The target is a GFA family protein from Burkholderiales: MTTPSAQGRCYCGAVSVTVSATLGKLSHCHCGQCRRLSGAAFTTWLTAPRDAMALSGAEHLTAFKPTERLERFFCKVCGAHVFTVDERLPTRYGFPAGLFEGVAMEEPKDHYFVSDKAAWFSLPPGARCFGGVSGMEPMGA

The starting design was an antibody Fv: VH: EVQLVESGGGLVQPGGSLRLSCAASGFTLSDALMHWVRQAPGKGLEWVAYINADDDRTYYADSVKGRFTISADTSKNTAYLQMNSLRAEDTAVYYCARSEPSTISWGFDYWGQGTLVTVSS VL: DIQMTQSPSSLSASVGDRVTITCRASQSVSRALAWYQQKPGKAPKLLIYSYSKLQSGVPSRFSGSRSGTDFTLTISSLQPEDFATYYCQQTFIFPFTFGQGTKVEIK

Modelled complex:
């Protein structure tokens, strides 16, 4: 079998991304930054090696640095979040999972920063929850 | 001590072919990212090609895509640049360089001495 | 492709001067910006990686900084051995592009 390839795009199609690698495990981040930047209860992330990403329409990206370690890239035409760069993961990019269609993945069970969870959102049964000061500490252990 | 030594440069006619070699020592090729960079006489630096020798993933500058092929032989700790359909504008000193994958920057921390390729009638 | 525009293209300065070279990326390159020094007839030498981190063996008079898509190489007190051409390079998105270079001449 060839290396898996996933196709994603922003809403308007001005930016598209191909990831030619086995996609990483999906997870949900409930931190305040992810909630505010998405406008949703959490952002679902996947990661892939940096050299596995090919972009079309990269001139339509705009960047935002919410912290010194993070830089988030959006389509400047439609506002869609395309990928993020995290200094703590120097060999990988992070992608909002919603960019990609038709990719079979295991149901994500890991929920990070549950201490920041929106009060109006209820966690699904079987969620593995992480929280604490770091947002990454197992809860209930 | 990390060293990179290029070889294989020379004079070639337009439309001809050359194969450049980059012999690496002091590190294992599959632990690094390898690049070819060229510099035409009196001009600046132009990145040409990339290989991740661990999984053979490659990328090329548009100016050489379809004509040049980068490869690696990890058993010989050597990277190669096969150059086909050469043109006068390919005349340059060709450097091989490495980068470490563990930093966000991938700065090219070691370079070879360069090998001259002259494409002329 | 991401264009890297250096300024100035050349400059002349005296020993002891503070020298600043700028490099503007046509879009964000995150932290993936390097600075190189090249002397005539020699291979480039890495000075700065991750836009501000000094490569081992490089004198502390060299420093780098970032403001958005603008990057700056500073030589705090120019020395005679700093006569060279300086290049910036982004390694964020393929193809990895260099600036056109800045030639520094010692008066």
């Amino acid at each position: 079998m060839t290396t898996p390839s996933a196709q994603g795009r922003c809403y308007c199609g001005a930016v598209s991304v191909t990831v030619s690698a086995t996609l990483g495990k999906l997870s949900h981040c409930h931190c305040g930054q992810c909630r505010r930047l998405s406008g949703a209860a959490f952002t679902t992330w996947l990661t892939a090696p940096r050299d596995a990403m090919a972009l079309s329409g990269a001139e339509h990206l705009t960047a935002f640095k919410p912290t010194e370690r993070l830089e988030r890239f959006f389509c400047k035409v439609c506002g869609a979040h395309v990928f993020t760069v995290d200094e703590r993961l120097p060999t990988r990019y992070g992608f909002p999972a919603g960019l990609f269609e038709g990719v079979a993945m295991e149901e994500p069970k890991d929920h990070y920063f549950v201490s920041d969870k929106a009060a109006w959102f209820s966690l699904p049964p079987g969620a593995r929850c992480f929280g604490g000061v770091s947002g990454m500490e197992p809860m209930g252990a | 001590e990390v060293q990179l030594v290029e070889s294989g440069g020379g004079l070639v006619q337009p439309g001809g072919s050359l194969r450049l070699s980059c012999a690496a020592s002091g590190f294992t090729l599959s632990d690094a990212l390898m690049h070819w960079v060229r510099q035409a006489p009196g001009k600046g630096l132009e990145w040409v090609a990339y290989i991740n020798a661990d999984d053979d993933r490659t990328y090329y500058a548009d100016s050489v895509k379809g004509r040049f092929t980068i490869s690696a032989d990890t058993s010989k700790n050597t990277a190669y640049l096969q150059m086909n359909s050469l043109r006068a504008e390919d005349t340059a000193v060709y450097y091989c360089a490495r980068s470490e994958p563990s930093t966000i920057s991938w700065g090219f921390d070691y370079w070879g001495q360069g090998t001259l390729v002259t494409v002329s009638s | 492709d991401i264009q890297m525009t250096q300024s100035p293209s050349s400059l002349s300065a005296s020993v002891g001067d503070r020298v600043t070279i700028t490099c503007r990326a046509s879009q964000s390159v995150s932290r993936a910006l390097a600075w190189y020094q090249q002397k005539p007839g020699k291979a480039p030498k890495l000075l700065i990686y991750s836009y501000s981190k000094l490569q081992s063996g490089v004198p502390s008079r060299f420093s780098g900084s970032r403001s958005g898509t603008d990057f700056t190489l500073t030589i705090s007190s120019l020395q005679p051995e700093d006569f060279a051409t300086y290049y910036c390079q982004q390694t964020f998105i393929f193809p990895f592009t260099f600036g056109q270079g800045t030639k520094v001449e010692i008066k």

Numbering runs sequentially along each chain. Antibody residues carry VH or VL, and all others belong to the target. Every structure and effect here came from computation, and none was confirmed by experiment.

The site included helical R50 and D51, a hydrophobic strand surface formed by F73, F83, V85 and Y93, and the acidic E68, E71 and E87. CDR-H2 surrounded D51, CDR-H3 and CDR-L3 met R50 and the hydrophobic surface, and CDR-L1 faced the glutamates. Each variant was built on the best design so far, called the reference.

## Variant 1

VH P101K + VH S105N + VL Q27D + VL F92N was predicted to associate far less readily than the starting design, and could not be placed reliably on the target. VL F92 had rested against F73, F83, V85 and Y93, a surface poorly suited to a small polar asparagine. That is a plausible cause, though the other mutations may have contributed.

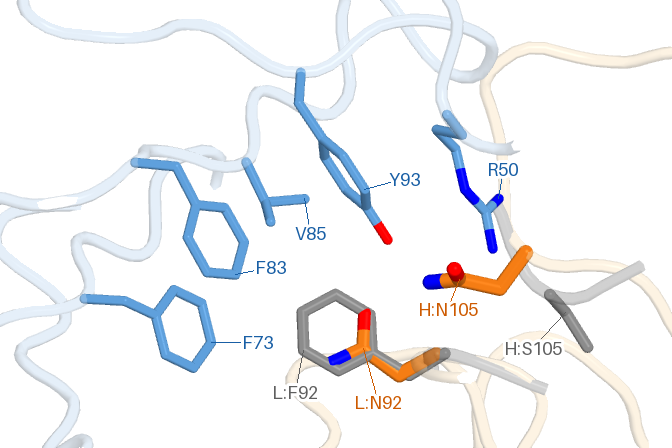
VL F92N and VH S105N overlaid on the reference pose near R50, F73, F83, V85 and Y93, with old side chains gray, new ones orange and target residues blue. These views use one predicted model apiece and draw its polar contacts as dashes; some don't hold up in repeat predictions, and the text doesn't count them.

## Variant 2

For VH Y59V + VH W106E, the computed call was worse. VH Y59 had hydrogen-bonded to the backbone of D51, which the short valine only grazed. VH W106 had lain against R50, but glutamate found no lasting partner despite its complementary charge. Neighboring hydrogen bonds from VH N52 and VH I104 also disappeared, suggesting a wider disturbance that new contacts did not offset.

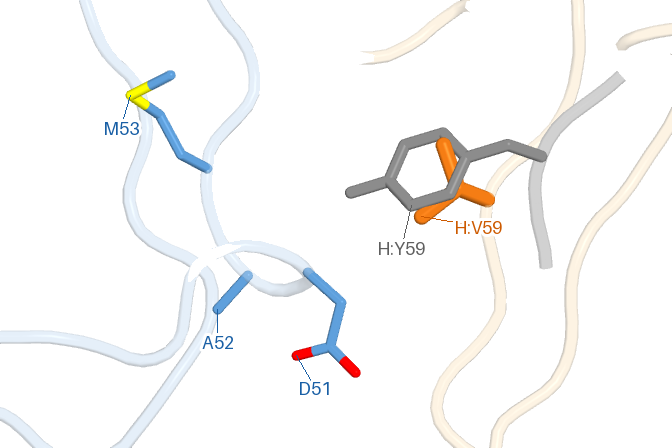
VH Y59V beside D51, A52 and M53.

## Variant 3

Bearing VH I104F + VL I93L, the antibody was predicted to bind more strongly. VH F104 kept the backbone hydrogen bond to R50 and the contacts with V85 and P90, while its larger ring also reached R50 and Y93. VL L93 settled against L55, which isoleucine had only brushed. Either or both may have helped by filling hydrophobic space, and this became the reference.

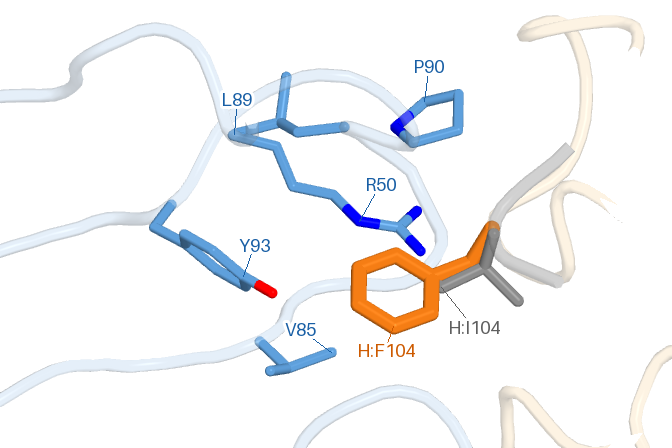
VH I104F among R50, V85, P90 and Y93.

## Variant 4

VL T91S + VL F92L was modelled as a better binder than the reference. Both CDR-L3 positions kept their backbone hydrogen bonds, to R50 and Y93 respectively, and leucine still covered F73 and F83. VL S30 gained contact with E71, and VH Y59 shifted its hydrogen bond to the backbone of M53. The smaller side chains may have let the antibody sit more comfortably. Both were carried forward.

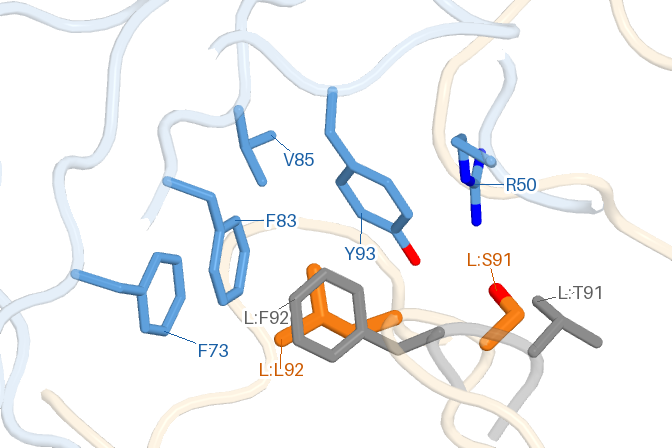
VL F92L and VL T91S near R50, F73, F83 and Y93.

## Variant 5

The predicted outcome of VH Y59K + VH S102L + VL R31K + VL A32L was a gain in binding. In CDR-L1, VL K31 kept arginine's salt bridge to E87 and added one to E68. VH K59 preserved tyrosine's contacts with D51 and M53 while bringing positive charge near the aspartate. The new leucines made only glancing contact, and VH F104 traded its side-chain contacts with R50 and Y93 for D86 and E87. Better charge pairing is a reasonable explanation, but no mutation was isolated. All four entered the reference.

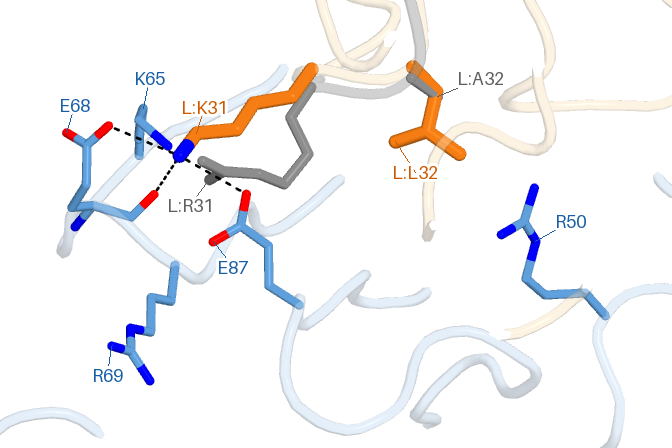
VL R31K and VL A32L near R50, K65, E68 and E87.

## Variant 6

VH R57Y + VL V29I was expected to associate less readily than the reference. In CDR-H2, tyrosine still lay against D51 and A52 and hydrogen-bonded to the backbone of S20, but gave up arginine's salt bridge to D51 and its contact with P49. VL position 29 had no stable target contact either way, so the lost charge pair is the likelier cause.

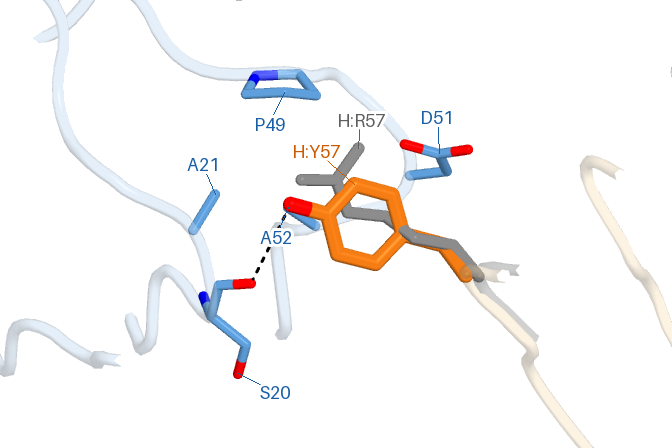
VH R57Y near S20, P49, D51 and A52.

## Variant 7

The prediction for VH D55G + VL S28D + VL K31R + VL L92Y was far worse, with no dependable binding mode. VL S28 had hydrogen-bonded to E71, which could repel an aspartate, and tyrosine may have brought an unwelcome hydroxyl toward F73 and F83. Arginine at VL position 31 had been accommodated in earlier designs, making it a weaker suspect.

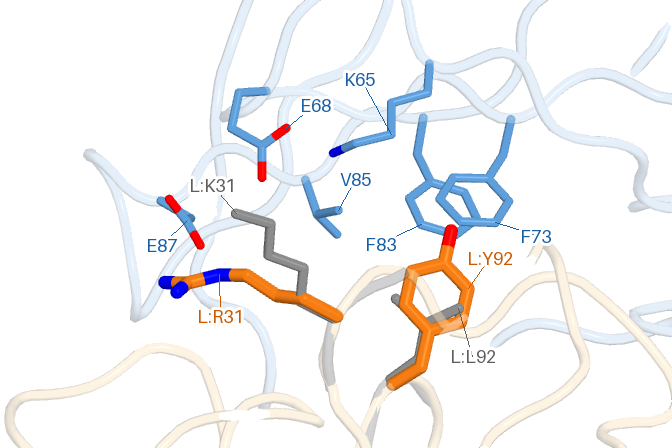
VL K31R and VL L92Y overlaid on the reference pose near E68, F73, F83 and E87.

## Variant 8

With VH G107A + VL F96Y, modelled binding strength was about unchanged. Neither original residue had held the target, and of the replacements only VL Y96 skimmed R50. Contacts gained and lost elsewhere apparently balanced out, and the reference was kept.

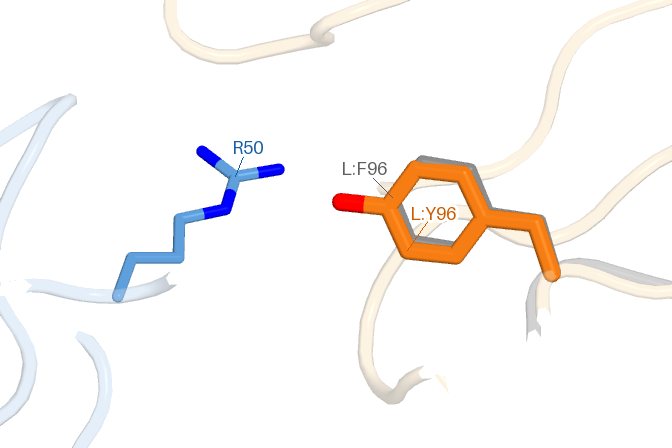
VL F96Y beside R50.

## Variant 9

VH Y50Q + VH W106N + VL S28T + VL F94D was a far worse predicted binder than the reference. VH Y50 lost its hydrogen bond to D51, VH W106 its contact with R50 and T91, and VL F94 its contact with D51. VL T28 kept the bond to E71 and added contact with A63. Replacing the aromatic rings around R50 and D51 with smaller polar groups probably did the damage.

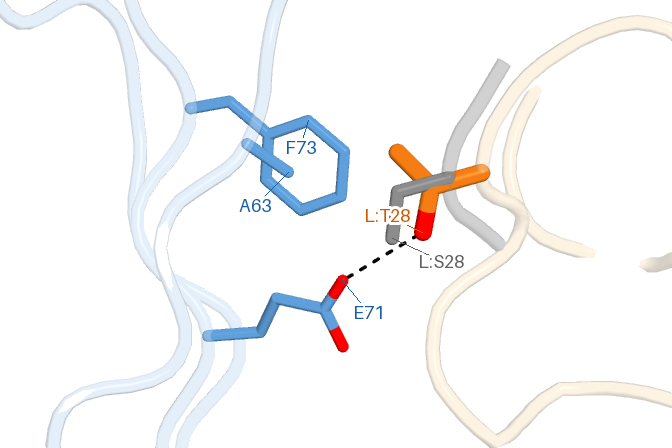
VL S28T near A63, E71 and F73.

## Variant 10

The computed result of VH N52Y + VL S91D was a large loss of binding, leaving the complex uncertain. VH N52 had hydrogen-bonded to D51, and tyrosine may have been too bulky there. VL S91 had bound R50 through its backbone, so a nearby arginine was no guarantee that an acidic side chain would fit.

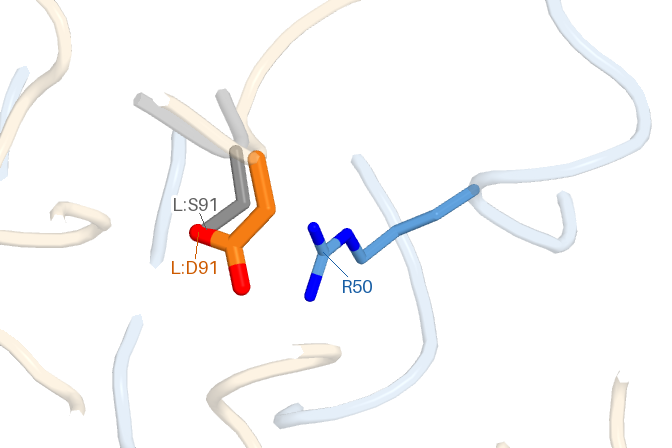
VL S91D beside R50.

## Variant 11

VH N52D + VL S30R was predicted to associate far less readily, and no trustworthy complex emerged. Aspartate replaced a hydrogen-bond partner of D51 with a like charge. Arginine could in principle pair with E71, but may have been too large for the place where VL S30 had nestled against it.

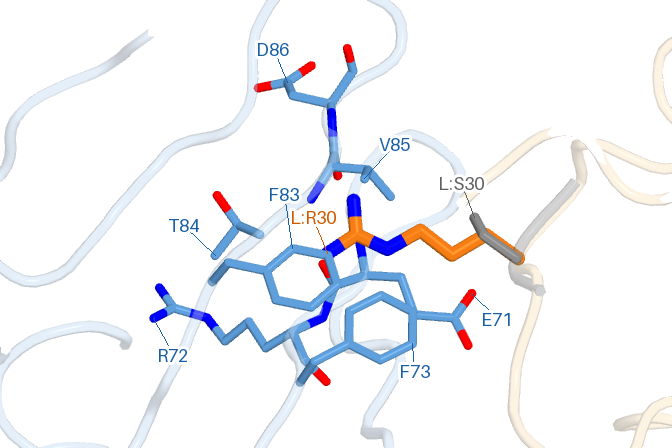
VL S30R overlaid on the reference pose near E71, F73, V85 and D86.

## Variant 12

For VH D55T + VL S28G, the computed call was no real difference, so the reference stayed. Threonine removed a negative charge near D51, while glycine gave up the hydrogen bond to E71 and most contact with F73. A benefit and a cost may have cancelled, or neither position mattered much.

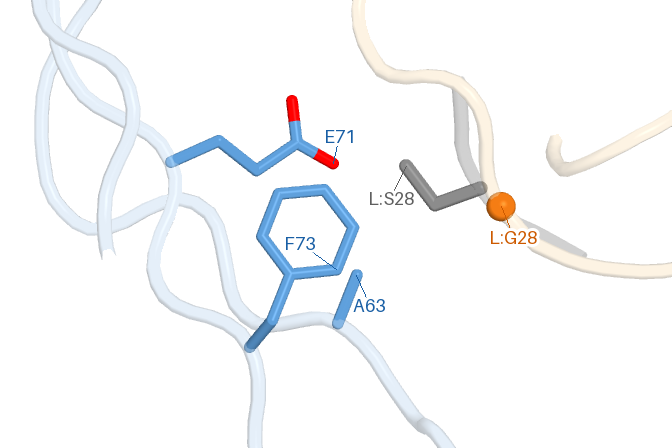
VL S28G near A63, E71 and F73.

## Variant 13

Carrying VH R57Y + VH K59R + VL Q27L + VL L93E, the antibody was expected to bind far less strongly, and its placement was unresolved. VH R57Y again removed the charge that paired with D51, but had left a bound pose in variant 6, so other mutations probably contributed. Leucine could not replace the hydrogen bond from VL Q27 to A58, and VL L93E put a charge where leucine had met L55.

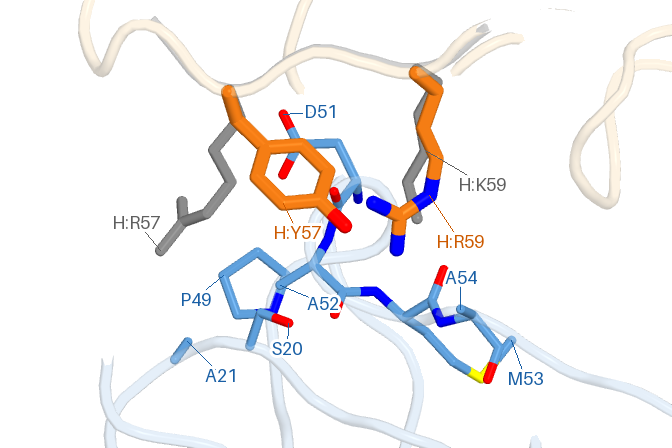
VH R57Y and VH K59R overlaid on the reference pose near P49, D51, A52 and M53.

## Variant 14

VH Y50N + VL S30P + VL K31Y + VL L93S was modelled as a far worse binder, without a credible bound arrangement. The mutations removed side chains that had engaged D51, E71, the E68 and E87 pair, and L55, respectively. Any of these losses could have mattered.

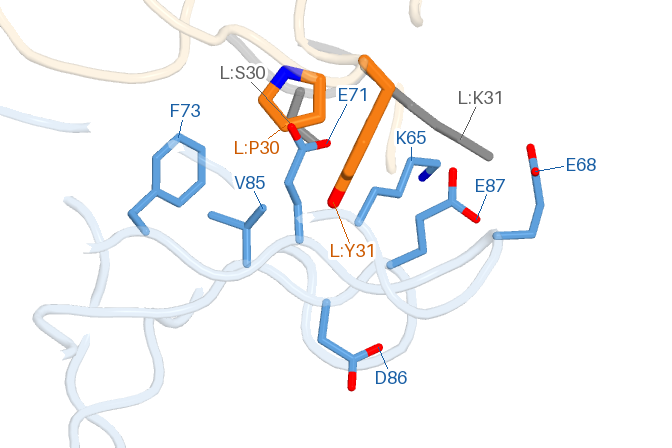
VL K31Y and VL S30P overlaid on the reference pose near E68, E71 and E87.

## The resulting design

The best design was variant 5, with a confidently modelled interface and far better predicted binding than the start. It combined VH Y59K + VH S102L + VH I104F with VL R31K + VL A32L + VL T91S + VL F92L + VL I93L.

Its sequence was: VH: EVQLVESGGGLVQPGGSLRLSCAASGFTLSDALMHWVRQAPGKGLEWVAYINADDDRTKYADSVKGRFTISADTSKNTAYLQMNSLRAEDTAVYYCARSEPLTFSWGFDYWGQGTLVTVSS VL: DIQMTQSPSSLSASVGDRVTITCRASQSVSKLLAWYQQKPGKAPKLLIYSYSKLQSGVPSRFSGSRSGTDFTLTISSLQPEDFATYYCQQSLLFPFTFGQGTKVEIK

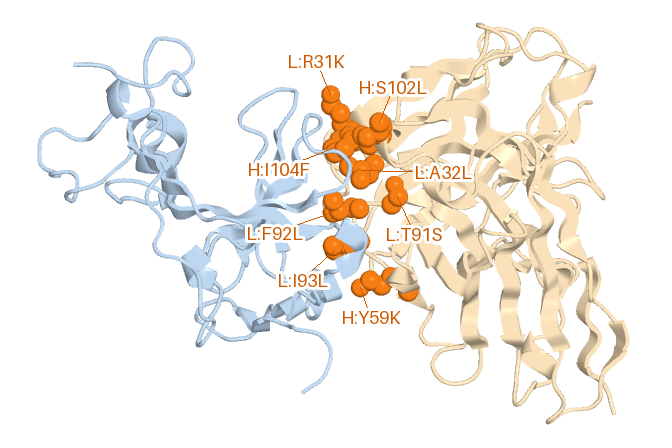
The final complex, with the target pale blue, the antibody pale orange and side chains that differ from the start as orange spheres.

## What the target wants

Because mutations were always tested in groups, individual preferences remain inferences. Around R50 and D51, the predictions favor aromatic side chains at VH Y50, VH W106 and VL F94, a compact neutral hydrogen-bond partner at VH N52, and positive charge at VH R57 and VH K59.

On the hydrophobic surface, they favor VH F104 against V85 and P90, VL L92 against F73 and F83, and VL L93 against L55. The backbone hydrogen bonds from VH F104 and VL S91 to R50, and from VL L92 to Y93, are worth preserving. Along the acidic edge, they favor lysine at VL 31, bridging E68 and E87, and a small polar serine at VL 30 beside E71.

The predictions argue against adding acidic side chains near D51 or E71, putting polar ones at VL 92 or VL 93, crowding VH 52 or VL 30, and stripping the aromatic rings from around R50 and D51.